# Designing a minibinder against a Salmonella replication initiation protein

The target is the replication initiation protein of *Salmonella enterica*, possibly a single domain of it.

Target sequence: MPFPSRPLCSDDLSHGIWRETLEDALRRPYIQANPQRRVWVLLFDVDHPLAAMAWDAAGLPPPTWTAQNPENGHAHIAYALSAPVAKSDAARLKPLRLLARIQHAMTDALSADRGYVGLITKTPNHARWCTTVGRP

Starting binder sequence: QYIDARKFTDYKDDSADYVGFRINTPDSTPDISYWGVFSVKDDKLSGVFRVKNGVATQIKEFKDQ

Modelled complex:
């Protein structure tokens, strides 16, 4: 998983975010998934008690992972891309616009939070979350 | 409708009639992959397709565009 080399992370979002090495950041419950210059994963924030299963109801393929808050059932749903999309100023804008349309359609299908920008996500496999990941 | 999935590896061929983004899923194998597909000529999102043995089958239709 091509997380940033120095991702933003947090243990409590109300106390701020900061950068650490990837190794240390993965030990925090919240992490930046996409580097500033690349999108390698589509992230969705679904805010209801059965959120980790929302993809099945929406008719979408099984996600790369889900990370669910066991206290309220709210979940982040993640779909990794086999070929990440560049976001730099030199990047071609057409793939980014197409990816945004796909993300928007999936947001609607999942009834995901339209205000979620996807900078910070629940860290997959962190002990705070119930994480479902693909088979090895 | 058949789409040759090799035309959609990594969305980089902008002269194609269709572009796709391959999604990694837990049940992907060398023979099975999933793609979000956009029709360039029709200027609309075609849906999510499952590719099995070189044959693309639509598994999700999106209503927005």
């Amino acid at each position: 998983m091509p997380f940033p080399s120095r991702p933003l992370c947090s243990d409590d979002l109300s106390h701020g975010i900061w950068r650490e090495t990837l190794e240390d950041a993965l030990r925090r419950p919240y992490i930046q998934a996409n580097p500033q210059r690349r999108v390698w994963v589509l992230l969705f924030d679904v805010d209801h008690p059965l959120a980790a299963m929302a993809w099945d109801a929406a008719g979408l393929p099984p996600p790369t992972w889900t990370a669910q808050n066991p206290e309220n059932g709210h979940a982040h749903i993640a779909y990794a891309l086999s070929a990440p999309v560049a976001k730099s100023d030199a990047a071609r804008l057409k793939p980014l616009r197409l990816l945004a349309r796909i993300q928007h359609a999936m947001t609607d299908a999942l009834s995901a939070d339209r205000g979620y920008v996807g900078l910070i996500t629940k860290t997959p496999n962190h002990a705070r979350w119930c994480t479902t990941v693909g088979r090895p | 409708q058949y789409i040759d999935a090799r035309k959609f590896t990594d969305y980089k061929d902008d002269s194609a009639d269709y572009v796709g983004f391959r999604i990694n899923t837990p049940d992907s194998t060398p023979d099975i992959s999933y793609w979000g597909v956009f029709s360039v000529k029709d200027d609309k999102l075609s849906g999510v397709f499952r590719v099995k043995n070189g044959v693309a089958t639509q598994i999700k239709e999106f209503k927005d565009q």

Every structure and every statement about binding here comes from computation, and none from measurement.

## Aromatic side chains and the loop at position 12

The first design is p.Phe21Leu/p.Phe62Met. The binder's Phe21, on its second strand, lies against the target's Val85, Pro95, Leu98, Leu99 and Ile102, while its Phe62, in a loop, meets the target's Leu60, Ala105 and Met106. Probably, the pair leaves the binder holding the target far less tightly, so the starting sequence remains the working design. No reliable binding arrangement emerges. Both swaps remove a ring from a hydrophobic contact, and their effects cannot be separated here.

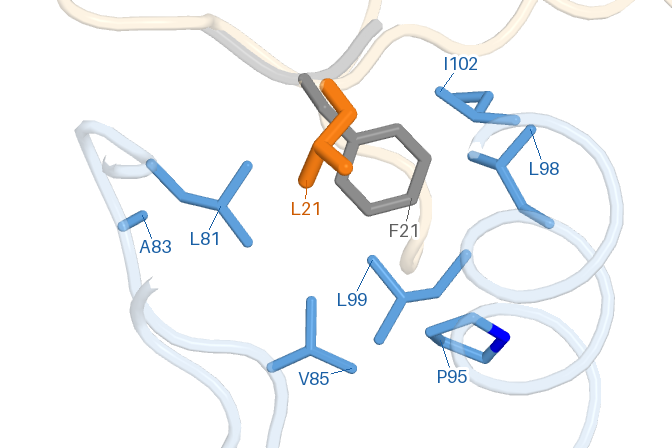
The p.Phe21Leu swap beside the target's Val85, Pro95, Leu98, Leu99 and Ile102, with the old side chain gray, the new one orange and target residues blue. Here and below, any dashes link polar atoms that lie close in one sampled model; the text goes by what most predictions agree on, which may be fewer bonds.

Next, p.Lys12Ser shortens a binder loop residue whose backbone hydrogen-bonds to the target's Arg92. Carrying it, the binder is predicted to bind far worse than the working design, and its placement becomes uncertain. Serine has the same backbone groups, so that bond does not explain the loss.

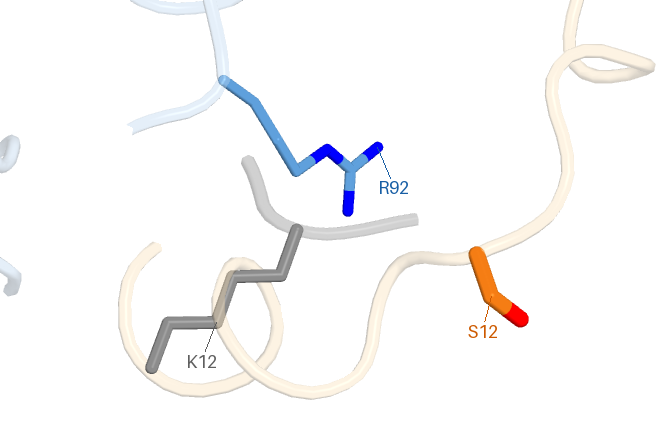
The p.Lys12Ser variant laid onto the earlier design's pose, near the target's Arg92.

On the binder's third strand, p.Tyr34Ile replaces a ring that rests on the target's Pro61. By the model's reckoning, this variant is a much weaker binder than the working design. It has no dependable docked structure. Aromatic faces stack well against proline, and a short, branched isoleucine may be unable to supply that surface.

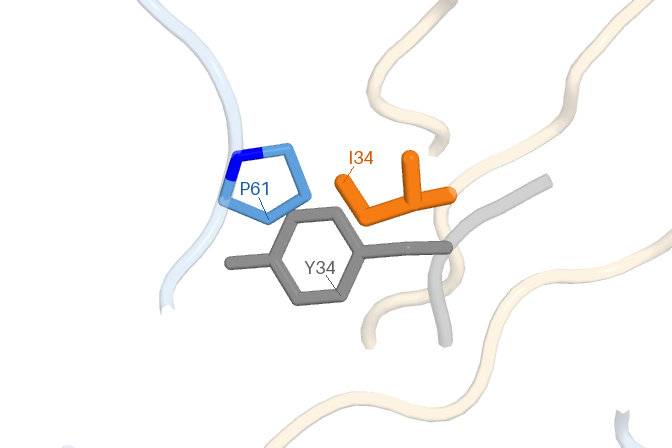
The p.Tyr34Ile swap beside the target's Pro61.

On the same strand, p.Phe38Tyr adds a hydroxyl to a ring touching the target's Leu98 and Arg101. Against the working design, the prediction is much weaker binding. The model cannot settle on a complex. The hydroxyl may lack room or a hydrogen-bonding partner, although no structure confirms this.

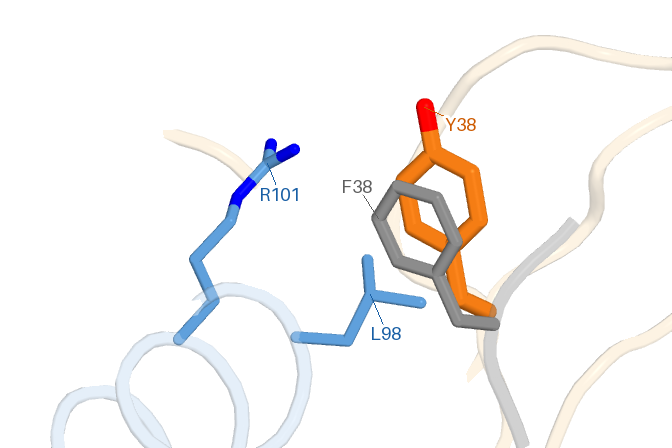
The p.Phe38Tyr swap beside the target's Leu98 and Arg101.

With p.Lys12Gln, a long, neutral side chain takes the position whose backbone binds the target's Arg92. The change is predicted to hurt binding and is set aside. Again the placement is unclear. Serine and glutamine both remove a positive charge, which may matter, but the contacts do not show why.

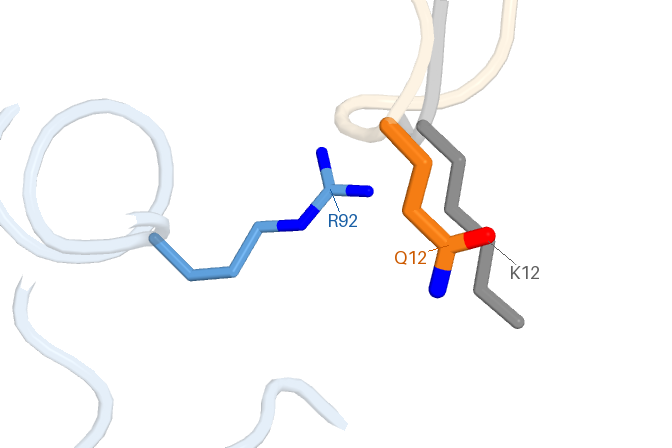
The p.Lys12Gln swap near the target's Arg92.

## The proline-rich loop and the helical surface

In p.Thr25Ser, a methyl group is removed from a binder loop residue that leans on the target's Pro61. Probably, this leaves the binder gripping more tightly, and it becomes the working design. Ser25 hydrogen-bonds to the backbone of the target's Pro62. Elsewhere, the binder's Lys60 gains packing against the target's Ala58, while its Asp43 loses a backbone hydrogen bond to the target's Arg101. Without the methyl, the hydroxyl may reach the target's backbone more easily.

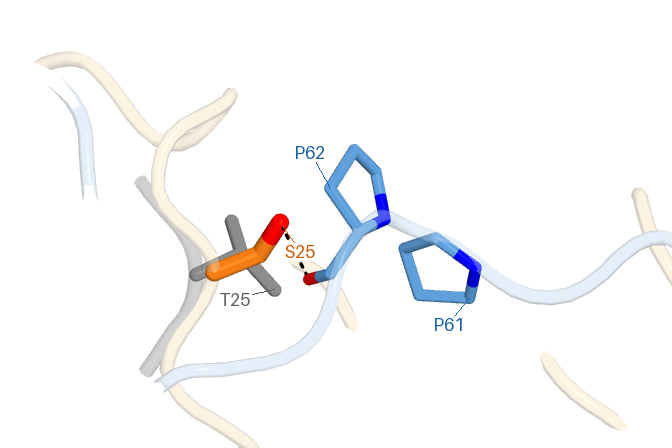
The p.Thr25Ser swap beside the target's Pro61 and Pro62.

The p.Val19Lys swap puts a charge on the binder's second strand, where valine touches the target's Leu98. Carrying it, the binder is expected to bind worse than the working design. No trustworthy complex results. Lysine is plausibly a poor neighbor for leucine, since its charged tip prefers water.

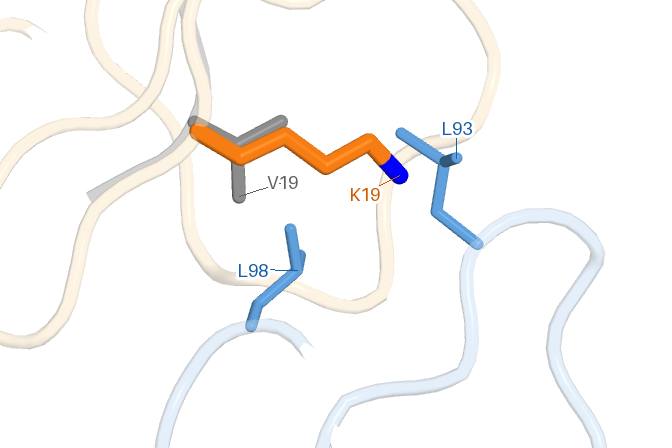
The p.Val19Lys swap near the target's Leu93 and Leu98.

The design p.Leu45Phe/p.Ile59Leu alters the binder's fourth and fifth strands. Leu45 contacts the target's Ile102, and Ile59 only grazes the target's Gly59 and Pro61. By the model's reckoning, the variant is a weaker binder than the working design. Its position on the target is unresolved. The larger ring might crowd the helix, or leucine might support the strand less well than isoleucine; neither swap is tested alone.

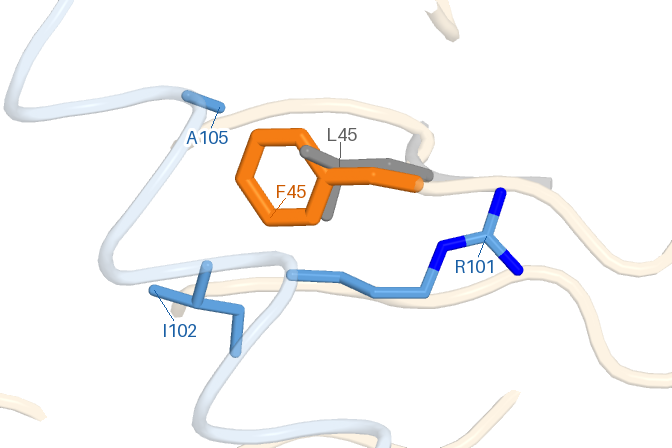
The p.Leu45Phe swap beside the target's Arg101, Ile102 and Ala105.

Near the binder's C-terminus, p.Phe62Leu trims a side chain that now contacts the target's Ala105 and Met106. Compared with the working design, it comes out stronger in the prediction and is carried forward. Leu62 keeps both partners. The binder's Asp14 and Asp64 gain salt bridges to the target's Lys94 and Arg101, respectively, and its Asp43 recovers the backbone bond to Arg101. A more compact hydrophobic group may let the neighboring charges settle into better positions.

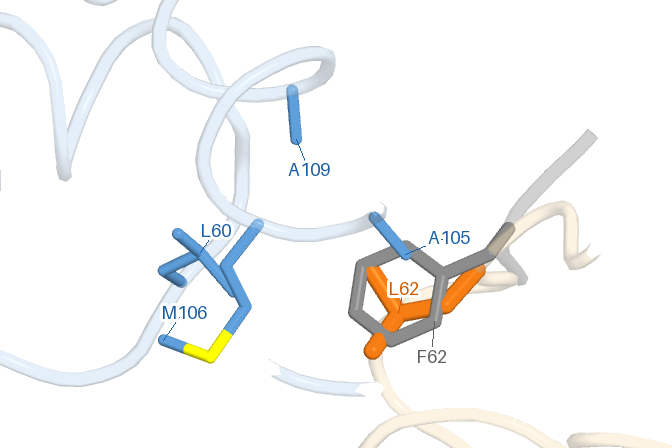
The p.Phe62Leu swap among the target's Leu60, Ala105, Met106 and Ala109.

## The second strand and its flanking loops

The p.Phe21Trp swap enlarges the binder ring that meets the target's Val85, Pro95, Leu98, Leu99 and Ile102. The change is predicted to weaken binding, so phenylalanine stays. Trp21 reaches the target's Leu81 but gives up Val85. The binder's Leu45 gains contact with the target's Ile102 as its Phe38 loses it, and its Pro26 leaves the target's Pro63. The bulkier ring seems to shift the surrounding fit.

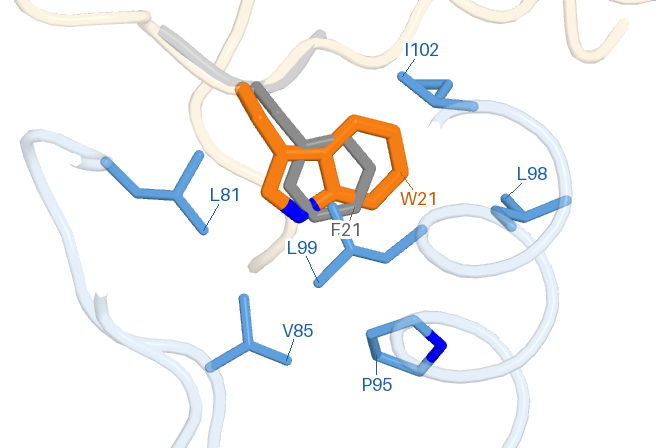
The p.Phe21Trp swap among the target's Leu81, Val85, Pro95, Leu98, Leu99 and Ile102.

In p.Tyr11Ser/p.Ile23Leu, both swaps fall in binder loops. Tyr11 lies against the target's Ala83, Val85 and Pro95 and hydrogen-bonds to the backbone of its Pro84; Ile23 touches the target's Tyr79. Probably, the pair leaves the binder more tightly bound, and both swaps enter the working design. Ser11 makes no lasting contact, while Leu23 keeps Tyr79. The binder's Val19 and Leu45 gain packing on the target's Leu98 and Arg101, respectively, though the salt bridge to the target's Lys94 disappears. The binder may sit better against the helical surface, but neither swap can be credited alone.

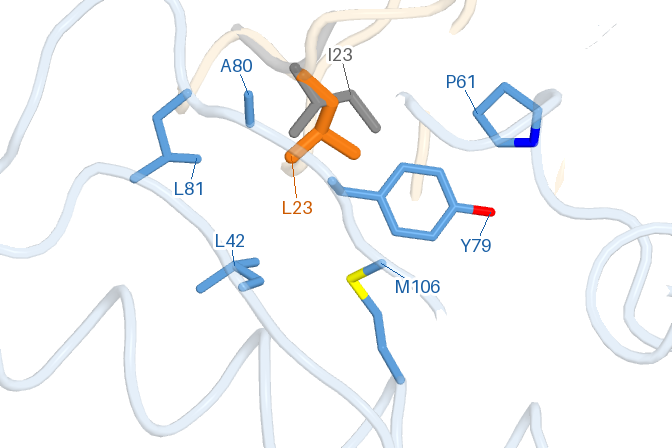
The p.Ile23Leu swap near the target's Leu42, Pro61, Tyr79, Leu81 and Met106.

The design p.Pro26Gln/p.Leu62Met introduces flexible side chains. The binder's Pro26 rests on the target's Pro62 and Gly134, and its Leu62 on the target's Ala105 and Met106. Carrying both swaps, the binder is predicted to bind worse than the working design. Yet Gln26 hydrogen-bonds to the backbone of the target's Pro62 and Pro63 and extends to its Thr64 and Val133, while Met62 adds the target's Leu60. These gains do not explain the result. Lost loop rigidity may contribute, as may lost packing by the binder's Leu45 and Lys60.

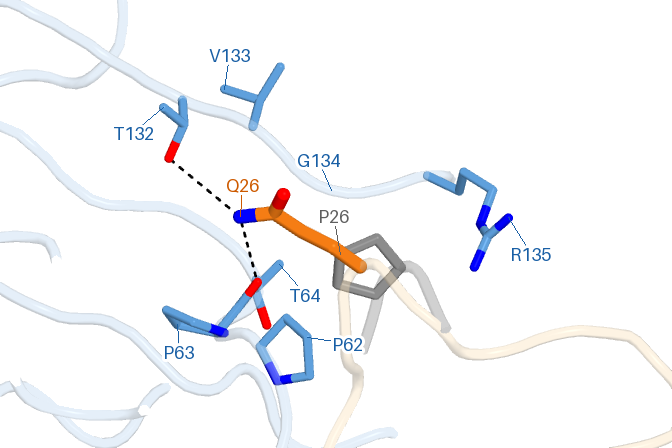
The p.Pro26Gln swap near the target's Pro62, Pro63, Thr64, Val133 and Gly134.

## Hydrogen bonds and charges

The pair p.Ser25Thr/p.Lys60Pro restores threonine and places proline in the binder's fifth strand. Ser25 bonds to the backbone of the target's Pro62; Lys60 bonds to the backbone of the target's Ala58 and packs against that residue and Leu60. By the model's reckoning, the variant is a far weaker binder than the working design. No convincing complex forms. Threonine was already less favored here, and proline, lacking a backbone NH, could also disrupt the strand.

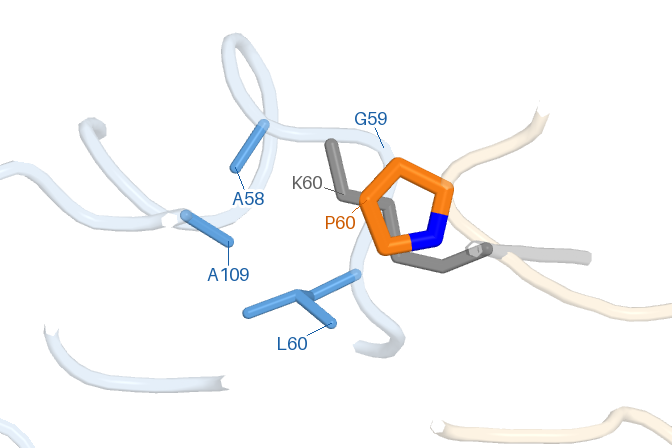
The p.Lys60Pro swap beside the target's Ala58, Gly59, Leu60 and Ala109.

In p.Asp43Trp/p.Leu62Gln, the binder exchanges an acid salt-bridged to the target's Arg101 and a leucine packed on the target's Ala105 and Met106. Relative to the working design, predicted binding is far weaker. The docking is too uncertain to read. Either removing the charge pair or putting an amide against a nonpolar patch could be responsible.

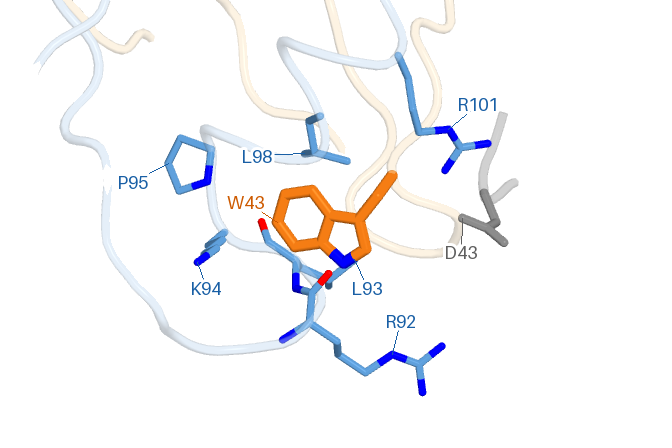
The p.Asp43Trp swap, with the variant laid onto the earlier design's pose, near the target's Lys94, Pro95, Leu98 and Arg101.

Next comes p.Asn24Ser/p.Phe38Asn. The binder's Asn24 bonds through its backbone to the target's Thr64 and Ala80 and packs on Ala80 and Ser82, while its Phe38 covers the target's Leu98 and Arg101. The combined change is expected to hurt binding greatly. Ser24 keeps the backbone bonds but loses Ser82. Asn38 still touches Leu98 and bonds to its backbone, but no longer packs on Arg101. A preference for a wholly nonpolar ring at position 38 would also fit the tyrosine result, although Ser24 may share the blame.

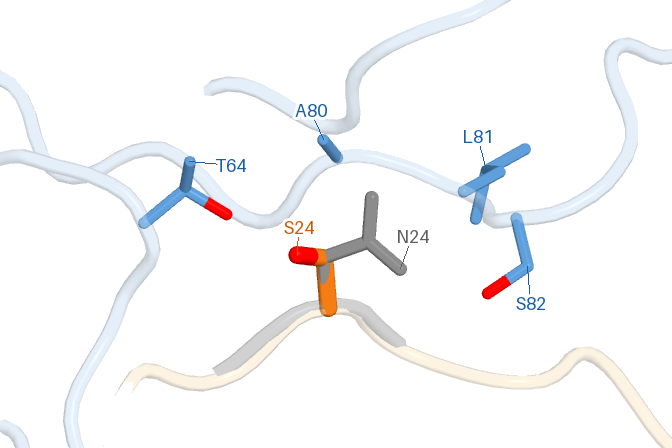
The p.Asn24Ser swap beside the target's Thr64, Ala80, Leu81 and Ser82.

## Packing near the target's Leu81

The p.Leu23Phe swap enlarges the binder side chain touching the target's Tyr79. Probably, it leaves the binder holding on about as tightly, and the working design retains leucine. Phe23 additionally reaches the target's Leu81 and Met106, and the binder's Arg22 and Asn24 gain hydrogen bonds to the target's Ser82. The site apparently has room for a ring without rewarding it.

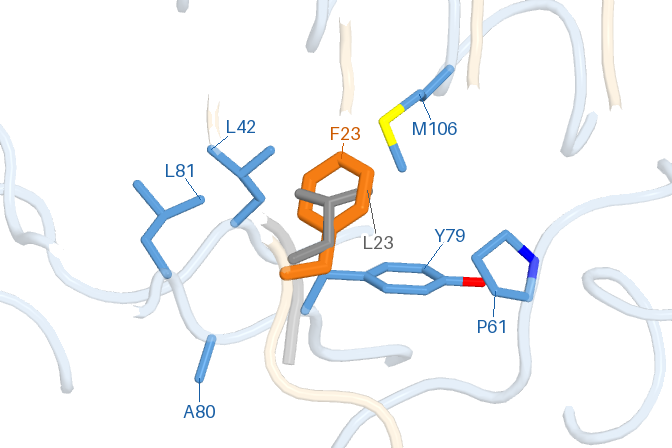
The p.Leu23Phe swap among the target's Leu42, Pro61, Tyr79, Leu81 and Met106.

Tested alone, p.Phe21Leu shrinks the binder residue spanning the target's Val85, Pro95, Leu98, Leu99 and Ile102. Carrying it, the binder is predicted to bind worse than the working design. Leu21 loses Val85 and Pro95, and the binder's Val19 slips off the target's Leu98. A regained salt bridge to the target's Lys94 does not compensate. Leucine seems too small for this patch, just as tryptophan seems too large.

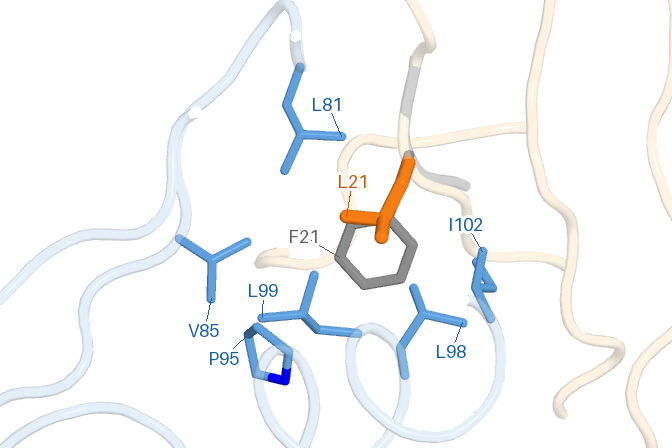
The p.Phe21Leu swap among the target's Leu81, Val85, Pro95, Leu98, Leu99 and Ile102.

## What the target asks of a binder

The best design carries p.Tyr11Ser/p.Ile23Leu/p.Thr25Ser/p.Phe62Leu. It is predicted to bind far better than the starting sequence, with a confidently modelled interface.

Final binder sequence: QYIDARKFTDSKDDSADYVGFRLNSPDSTPDISYWGVFSVKDDKLSGVFRVKNGVATQIKELKDQ

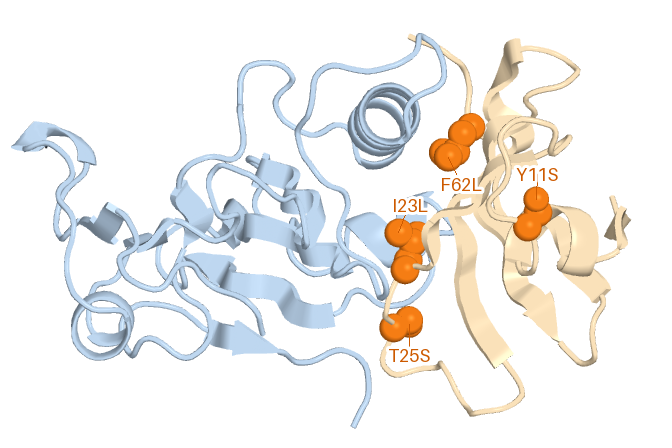
The final complex, with the target pale blue, the binder pale orange and side chains that differ from the start as orange spheres.

The predictions favor closely fitted hydrophobic side chains against the target's helical surface. On the binder, that means phenylalanine at 21 for the patch around the target's Leu98, Leu99 and Ile102, phenylalanine at 38 and valine at 19 beside it, and leucine at 62 against the target's Ala105 and Met106. The binder's Leu45 also packs here, and its Asp43 and Asp64 pair with the target's Arg101, though none of their contributions is isolated.

Along the target's proline-rich loop, the predictions favor binder Tyr34 against Pro61 and a small hydrogen-bonding serine at 25 beside Pro62. The binder's Arg22 and Asn24 make backbone bonds to the target's Ser82 and Ala80, and position 23 accepts leucine or phenylalanine against the target's Tyr79.

The predictions argue against resizing the binder's Phe21, adding polarity at 19 or 38, removing the ring at 34, or replacing Lys12 with serine or glutamine. Extra contacts alone are a poor guide: the favored side chains are those that appear to let their neighbors fit as well.